# Shaping a Minibinder for an Oomycete SPX Domain

An arginine stands near one end of the binding site on this SPX domain-containing protein from Oomycota, offering a positive charge beside a long helical surface rich in methionines and aromatic rings. Its partner here is a 65-residue minibinder with two helices. All the structures and binding changes described are computational predictions rather than experimental observations.

Target sequence, possibly one domain of the protein: MKFGKVLQQSIELSSTDWEHSWVNYKQLKRIIKDCAHVSKHDKLKKEKLEANKLQNGNNDTIRQSPDELNFFRTVRAEMAKITQLFMKEQSRYGVSVAEIDAEFKLVQAELDTNQATKTSIMGGCVSLFKEMLLLENFALINYCGISKVD

Starting binder: MTFKEFIKKLLRKLISQQEKLIEIKSEEVELMKKRGADPEDVQEDKNNIDSMQATVNKYKERLKN

Predicted complex (target, then binder):
């Protein structure tokens, strides 16, 4: 499965702090297959019944199932999990940006700051930007998984 | 690129990421509404989106400084 392989590779390359927040794509696919399997079974029963009912003149339509309601609940739960992690990390990044900005303003106000200190501050900026890109990739992959099953 | 410009680049990245998530979440909420999701759940999700937008506006104000 192309997406499932991309998801697994992304998990293996990502931060272990996020390990428990990745979308449970296998569970979502299983729920979808169960919904489709029940629907096929109901369609087969309905086709048999409609053949008999055409002699008697009746038609029925298959509507919702408890499995579809469980799917919506599961999708909302997975989306909430992913969103909660994203918002937590975004808040942390906002604080980090403010801390780096404040640190640089102090360094800029002092004339005897060495080059190692300035390099360290810039390294922090680069590292934070890399973390932001990783979080963006996390969000896109996880929401792509939700979109595929929805 | 000056340090000030790089800090603004970081802020613009935060804004961009959150706006993309707001867009994705908004589309999912509208889809669930169309498919008959509980109106209270839909409203809760919309309130969460509004909170996310407030955070974006806070970052945009920081860009002006």
């Amino acid at each position: 499965m192309k997406f499932g392989k991309v998801l697994q590779q992304s998990i293996e390359l990502s931060s272990t702090d996020w390990e428990h927040s990745w979308v449970n794509y296998k569970q979502l696919k299983r729920i979808i297959k169960d919904c489709a399997h029940v629907s096929k079974h109901d369609k087969l029963k309905k086709e048999k019944l409609e053949a008999n009912k055409l002699q008697n003149g009746n038609n029925d339509t298959i509507r919702q199932s408890p499995d579809e309601l469980n799917f919506f609940r599961t999708v909302r739960a997975e989306m909430a999990k992913i969103t909660q992690l994203f918002m937590k990390e975004q808040s942390r990044y906002g604080v980090s940006v403010a801390e780096i900005d404040a640190e640089f303003k102090l360094v800029q106000a002092e004339l005897d700051t060495n080059q190692a200190t300035k390099t360290s501050i810039m390294g922090g900026c680069v590292s934070l930007f890399k973390e932001m890109l990783l979080l963006e990739n996390f969000a896109l992959i996880n929401y792509c998984g939700i979109s595929k099953v929805d | 690129m000056t340090f000030k410009e790089f800090i603004k680049k970081l802020l613009r990245k935060l804004i961009s990421q959150q706006e993309k998530l707001i867009e994705i979440k908004s589309e999912e909420v509208e889809l669930m509404k169309k498919r008959g999701a509980d109106p209270e759940d839909v409203q809760e999700d919309k309130n969460n989106i509004d909170s996310m937008q407030a955070t974006v506006n806070k970052y945009k104000e920081r860009l002006k400084n």

The binder's first helix runs along the site, from the target's Phe104 to its Phe72. The second returns past that arginine, Arg76, toward the target's Gly94. Every replacement below is in the binder, and each variant is built on and compared with the best design so far.

## E28D/R62N

What happens when Glu28 in the first helix shortens to aspartate and Arg62 in the second becomes asparagine? Predicted affinity decreases, and the starting design stays. Like the glutamate, Asp28 touches the target's Met79 and lies near the negative Asp150, so the likely repulsion persists. Asn62 loses a glancing contact with the target's Gly94, Val97 and Ala98. Either replacement could be responsible.

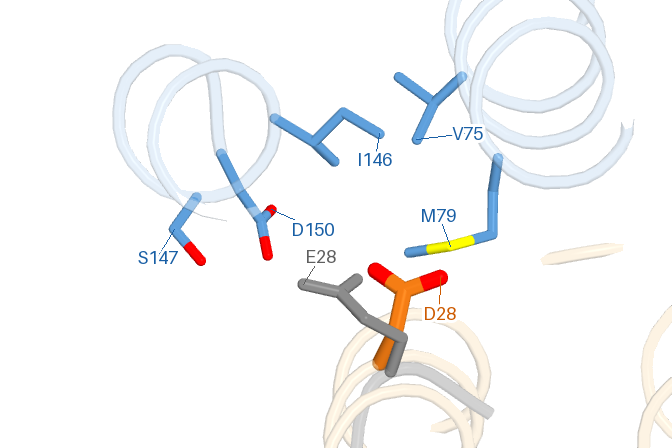
E28D near target Met79 and Asp150, with the old side chain gray, the new one orange and target residues blue. The close-ups each come from a single predicted structure, whose polar contacts are dashed; the description keeps to bonds found in a majority of the models.

## I7M/R35N

How do methionine at 7 and asparagine at 35, at opposite ends of the first helix, fare together? The pair is computed to be unfavorable and is dropped. Met7 keeps isoleucine's contact with the target's Asp101 and adds Val97 and Ile100. Asn35, however, gives up arginine's contact with target Phe72 and its salt bridge to Asp150, and packing against target Met87 disappears elsewhere. These losses may outweigh the gains.

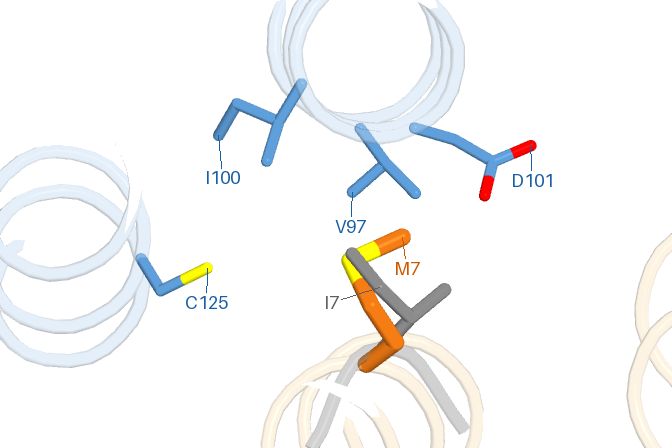
I7M beside target Val97, Ile100 and Asp101.

## D45Q

Can neutral glutamine stand in for Asp45 on the second helix? Predicted affinity decreases sharply, so aspartate stays. Asp45 forms a salt bridge with the target's Arg76, which an uncharged amide cannot reproduce. That loss is a plausible cause, although the variant cannot be placed reliably on the target and its contacts are unknown.

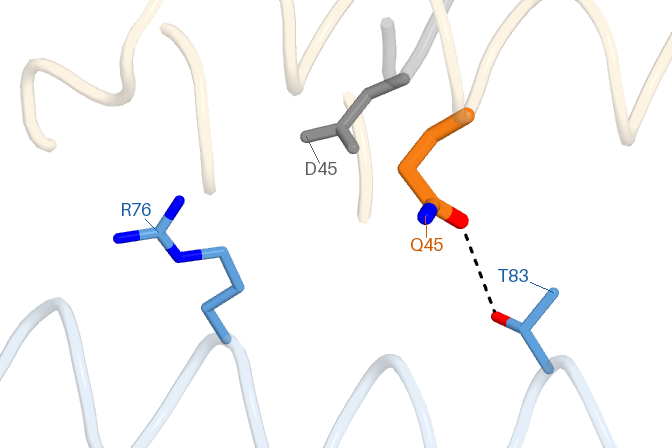
D45Q with target Arg76 and Thr83.

## L21M

What if Leu21, midway along the first helix, becomes methionine? The replacement is computed to be favorable and is carried forward. Both side chains rest against the target's Phe86 and Tyr143, so the contacts alone do not explain the gain. Perhaps the flexible, unbranched methionine settles more easily against these rings.

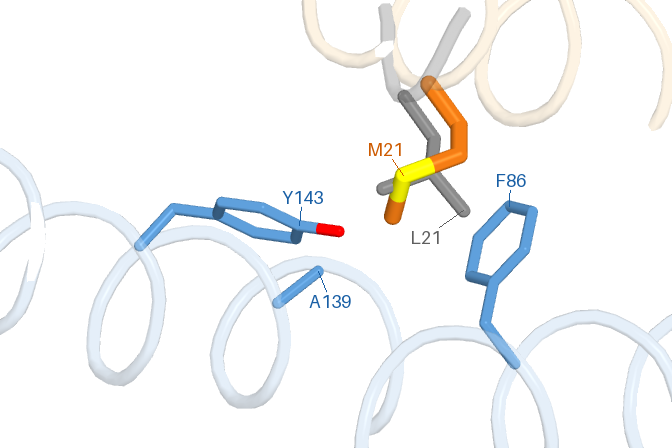
L21M beside target Phe86, Ala139 and Tyr143.

## L31K

Does it matter if Leu31, late in the first helix, becomes lysine? Predicted affinity increases, and Lys31 joins Met21 in the best design so far. Leucine has no lasting partner, whereas lysine just reaches the target's Asp150. A positive charge near that acid may help, even though the binder's Arg35 loses its own salt bridge to it.

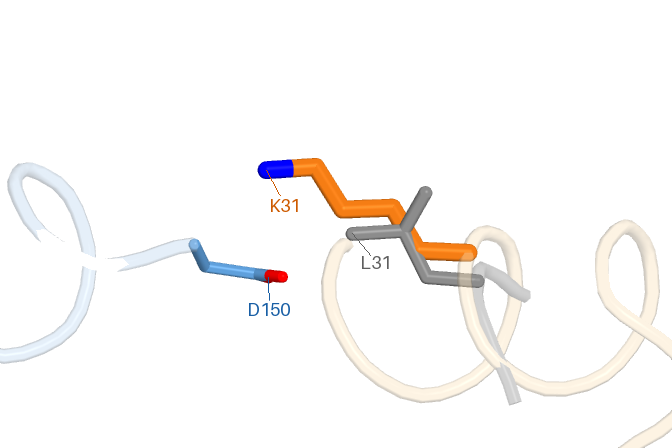
L31K near target Asp150.

## Q17A

What follows from trimming Gln17 in the first helix to alanine? Predicted affinity is about the same, and glutamine stays. Gln17 touches the target's Phe86 and Met132 and hydrogen-bonds to Gln90 and the Met132 backbone. Alanine loses those bonds and lies against Phe86 and Glu136. New contacts elsewhere, including a hydrogen bond from binder Lys25 to target Thr83, may compensate.

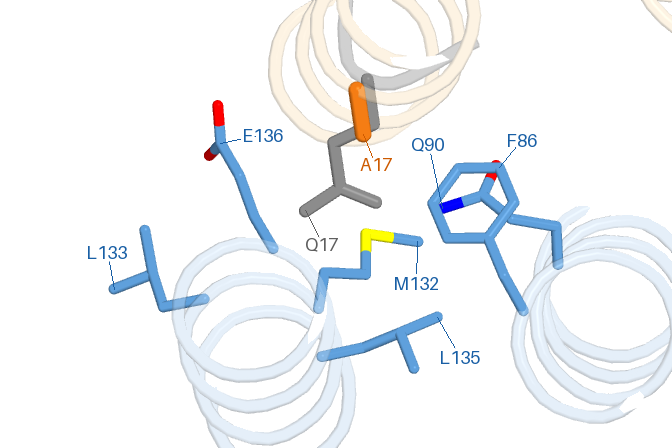
Q17A among target Phe86, Gln90, Met132 and Glu136.

## K13L/R35F

Suppose the first helix trades Lys13 for leucine and Arg35 for phenylalanine: what then? The pair is computed to be roughly neutral and is not kept. Leucine preserves lysine's packing against the target's Phe129 and Met132 but loses the salt bridge to Glu136. Phe35 still meets target Phe72 and adds Gln64 and Leu69, while target Arg76 exchanges binder Asp41 for Glu28 as a partner. Gains and losses may cancel.

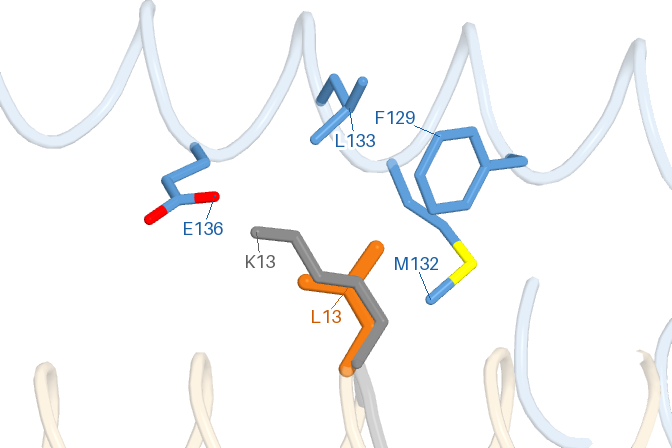
K13L with target Phe129, Met132 and Glu136.

## R35K

And if Arg35 alone changes, this time to lysine? Predicted affinity hardly moves, so arginine remains. Both residues lean on the target's Phe72, suggesting that either long, positively charged side chain can cover this ring.

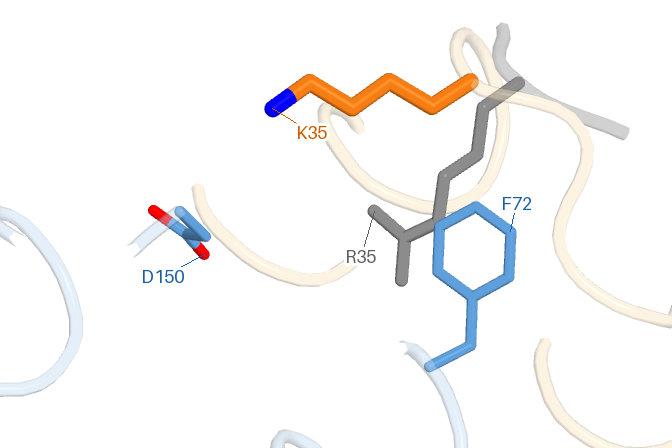
R35K near target Phe72 and Asp150.

## L14E/Y59F

What comes of putting glutamate at 14 in the first helix and phenylalanine at 59 in the second? The combination is computed to be strongly unfavorable and is discarded. Leu14 nestles against the target's Tyr93 and Met132, and Tyr59 lies over its Gly94. No dependable arrangement emerges for the variant. Burying a charge in leucine's nonpolar surroundings is probably costly, but removal of the tyrosine hydroxyl cannot be excluded as a cause.

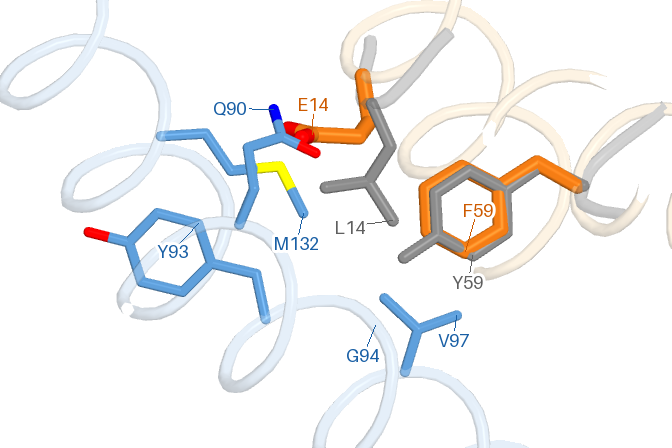
L14E/Y59F laid onto the earlier design's pose, with target Tyr93, Gly94 and Met132.

## K20L/E28Y

How does the first helix respond to leucine at 20 and tyrosine at 28? Predicted affinity increases, and both replacements are carried forward. Leu20 exchanges lysine's salt bridge with the target's Glu136 for packing against Glu136 and Leu140. Tyr28 keeps glutamate's contact with target Met79, adds Tyr143 and removes an acid from the neighborhood of Asp150. Nearby, binder Met21 shifts from target Tyr143 toward Thr83. Better coverage of nonpolar surface may explain the gain, though neither replacement can be credited alone.

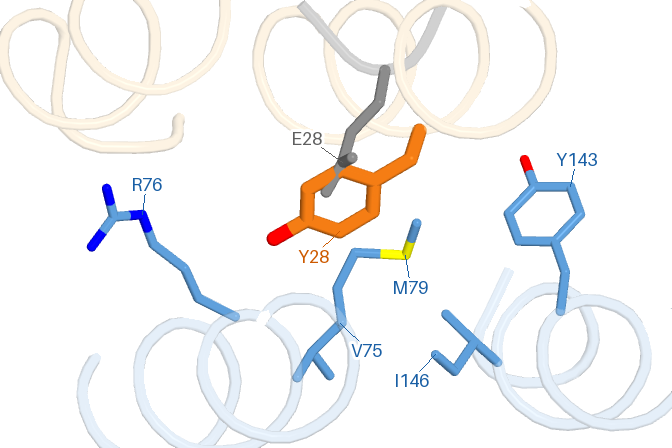
E28Y among target Arg76, Met79 and Tyr143.

## Y59W

Does a larger ring at position 59 of the second helix make a difference? Tryptophan leaves predicted affinity essentially unchanged, and tyrosine stays. The contact moves from the target's Gly94 to its Gln90, apparently trading one small patch for a comparable one.

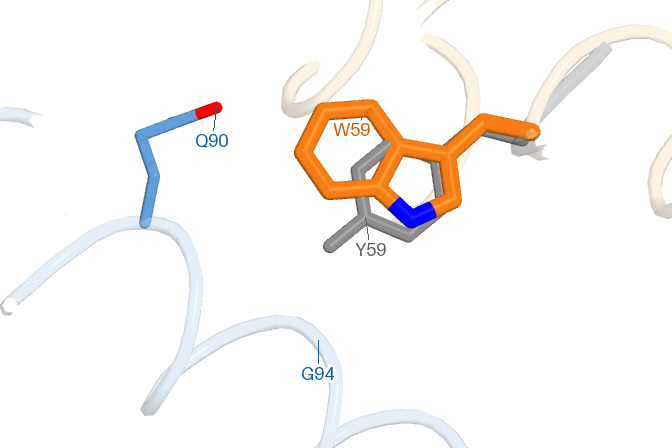
Y59W beside target Gln90 and Gly94.

## K4R/K9I

What about arginine for Lys4 and isoleucine for Lys9, early in the first helix? The computed effect is negligible, and neither is adopted. Position 4 has no consistent target partner in either form. Isoleucine touches the target's Phe129 just as Lys9 does, so lysine's hydrocarbon stem may already supply what that ring needs.

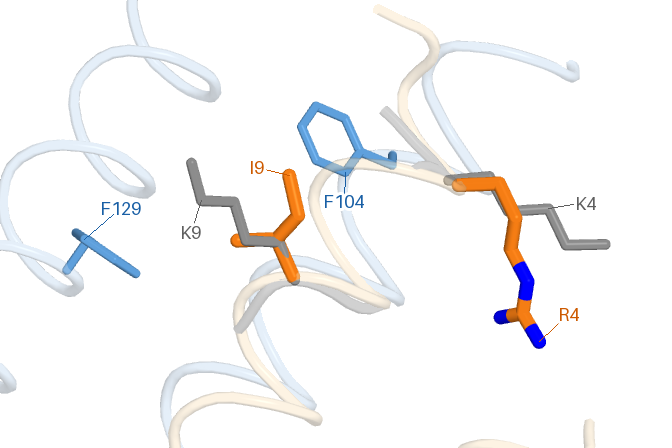
K4R/K9I with target Phe104 and Phe129.

## F6T

How does small, polar threonine compare with Phe6 near the start of the first helix? Predicted affinity holds about level, and phenylalanine is retained. Both touch the target's Met122 and Cys125, which suggests that this position does not require an aromatic ring.

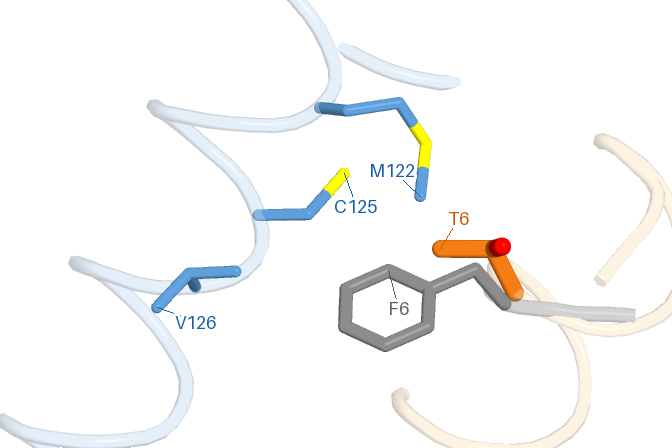
F6T beside target Met122, Cys125 and Val126.

## K31R

Would arginine serve differently from Lys31? The replacement is computed to be about neutral, so lysine stays. In the best design so far, Lys31 now makes a salt bridge with the target's Asp150. Arginine keeps it and adds a hydrogen bond to target Ser147, and binder Arg35 also pairs with Asp150. The backbone bond from binder Gly36 to target Gln64 is lost, however, perhaps offsetting these additions.

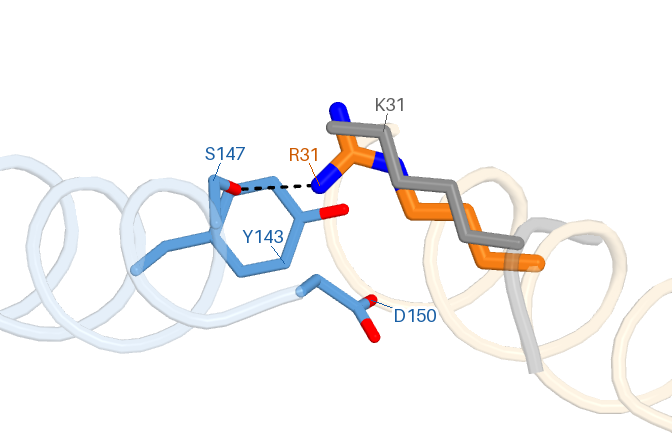
K31R with target Tyr143, Ser147 and Asp150.

## Q17H/Q18I

What if the neighboring Gln17 and Gln18 in the first helix become histidine and isoleucine? Predicted affinity decreases, and both glutamines remain. His17 keeps the hydrogen bonds to the target's Gln90 and Met132 backbone and adds packing, including against Phe86, but loses the bond to Glu136. Ile18 retains target Met87 and adds Gln90. These contacts do not clearly explain the decline or show which replacement causes it.

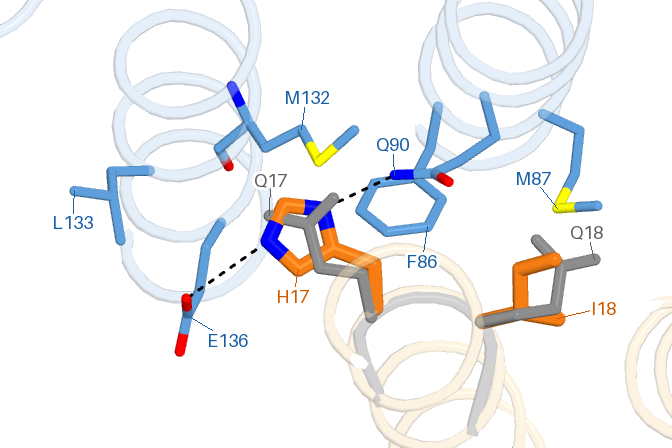
Q17H/Q18I among target Phe86, Met87, Gln90, Met132 and Glu136.

## Q17L

Can leucine take the place of Gln17 on its own? There is little change in predicted affinity, and the variant is set aside. Leucine replaces glutamine's hydrogen bonds with packing against the target's Phe86, Met132, Leu135 and Glu136. As with alanine, those bonds seem dispensable, perhaps because they only repay the cost of taking an amide out of water.

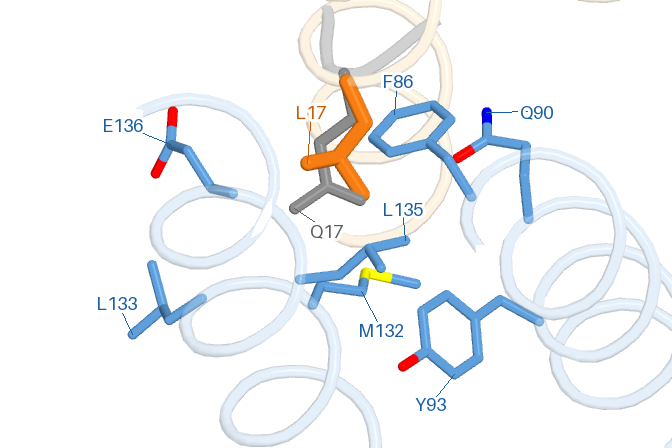
Q17L among target Phe86, Met132, Leu135 and Glu136.

## R62M

What does methionine do in place of Arg62, near the end of the second helix? It is computed to make no appreciable difference, and arginine stays. Arginine only grazes the target's Gly94, Val97 and Ala98, and methionine finds no lasting contact, so this position probably contributes little directly.

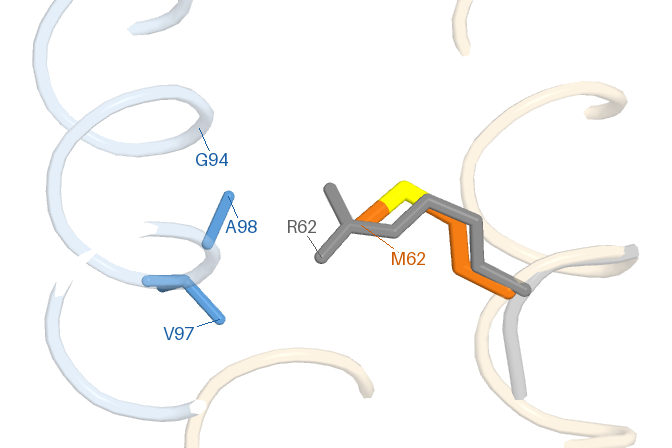
R62M near target Gly94, Val97 and Ala98.

## The resulting design

The best design overall carries L21M/L31K/K20L/E28Y. Its predicted affinity is far higher than that of the starting binder, and its interface is modelled with confidence.

Final binder: MTFKEFIKKLLRKLISQQELMIEIKSEYVEKMKKRGADPEDVQEDKNNIDSMQATVNKYKERLKN

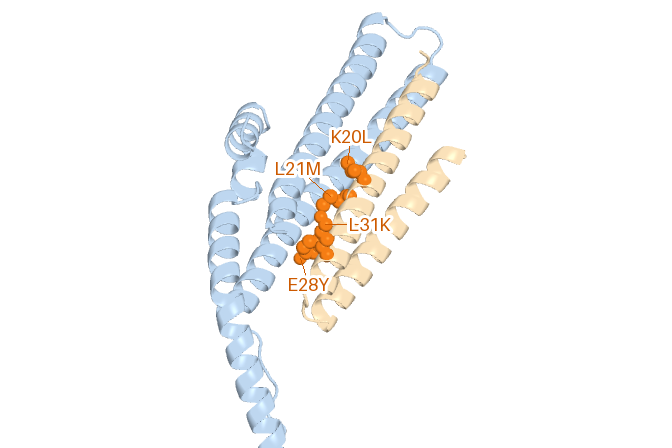
The whole final complex, with the target pale blue, the binder pale orange and side chains that differ from the start as orange spheres.

## What this target wants from a binder

The predictions favor a long, largely nonpolar face on the first helix. The binder's Phe3, Ile7, Leu10, Leu11 and Leu14 cover the target surface around Val97, Phe104, Phe129 and Met132. Farther along, they favor methionine at 21 against target Phe86, and leucine at 20 together with tyrosine at 28 against target Leu140, Met79 and Tyr143.

Near the turn between the binder's helices, the favored designs match the target's charges. Lysine or arginine at 31 faces target Asp150, while the acidic Asp41, Glu44 and Asp45 gather around target Arg76. A sizeable side chain at 35 covers target Phe72. Binder positions 6, 9, 59 and 62 accept some variation, and position 17 takes alanine or leucine about as well as glutamine.

The predictions argue most strongly against replacing Asp45 with a neutral amide and against L14E/Y59F, which puts a charge into the nonpolar face. They also disfavor E28D/R62N, I7M/R35N and Q17H/Q18I, each judged only as a pair. Overall, they favor a binder that covers the target's exposed rings and methionines while keeping opposite charges beside Arg76 and Asp150.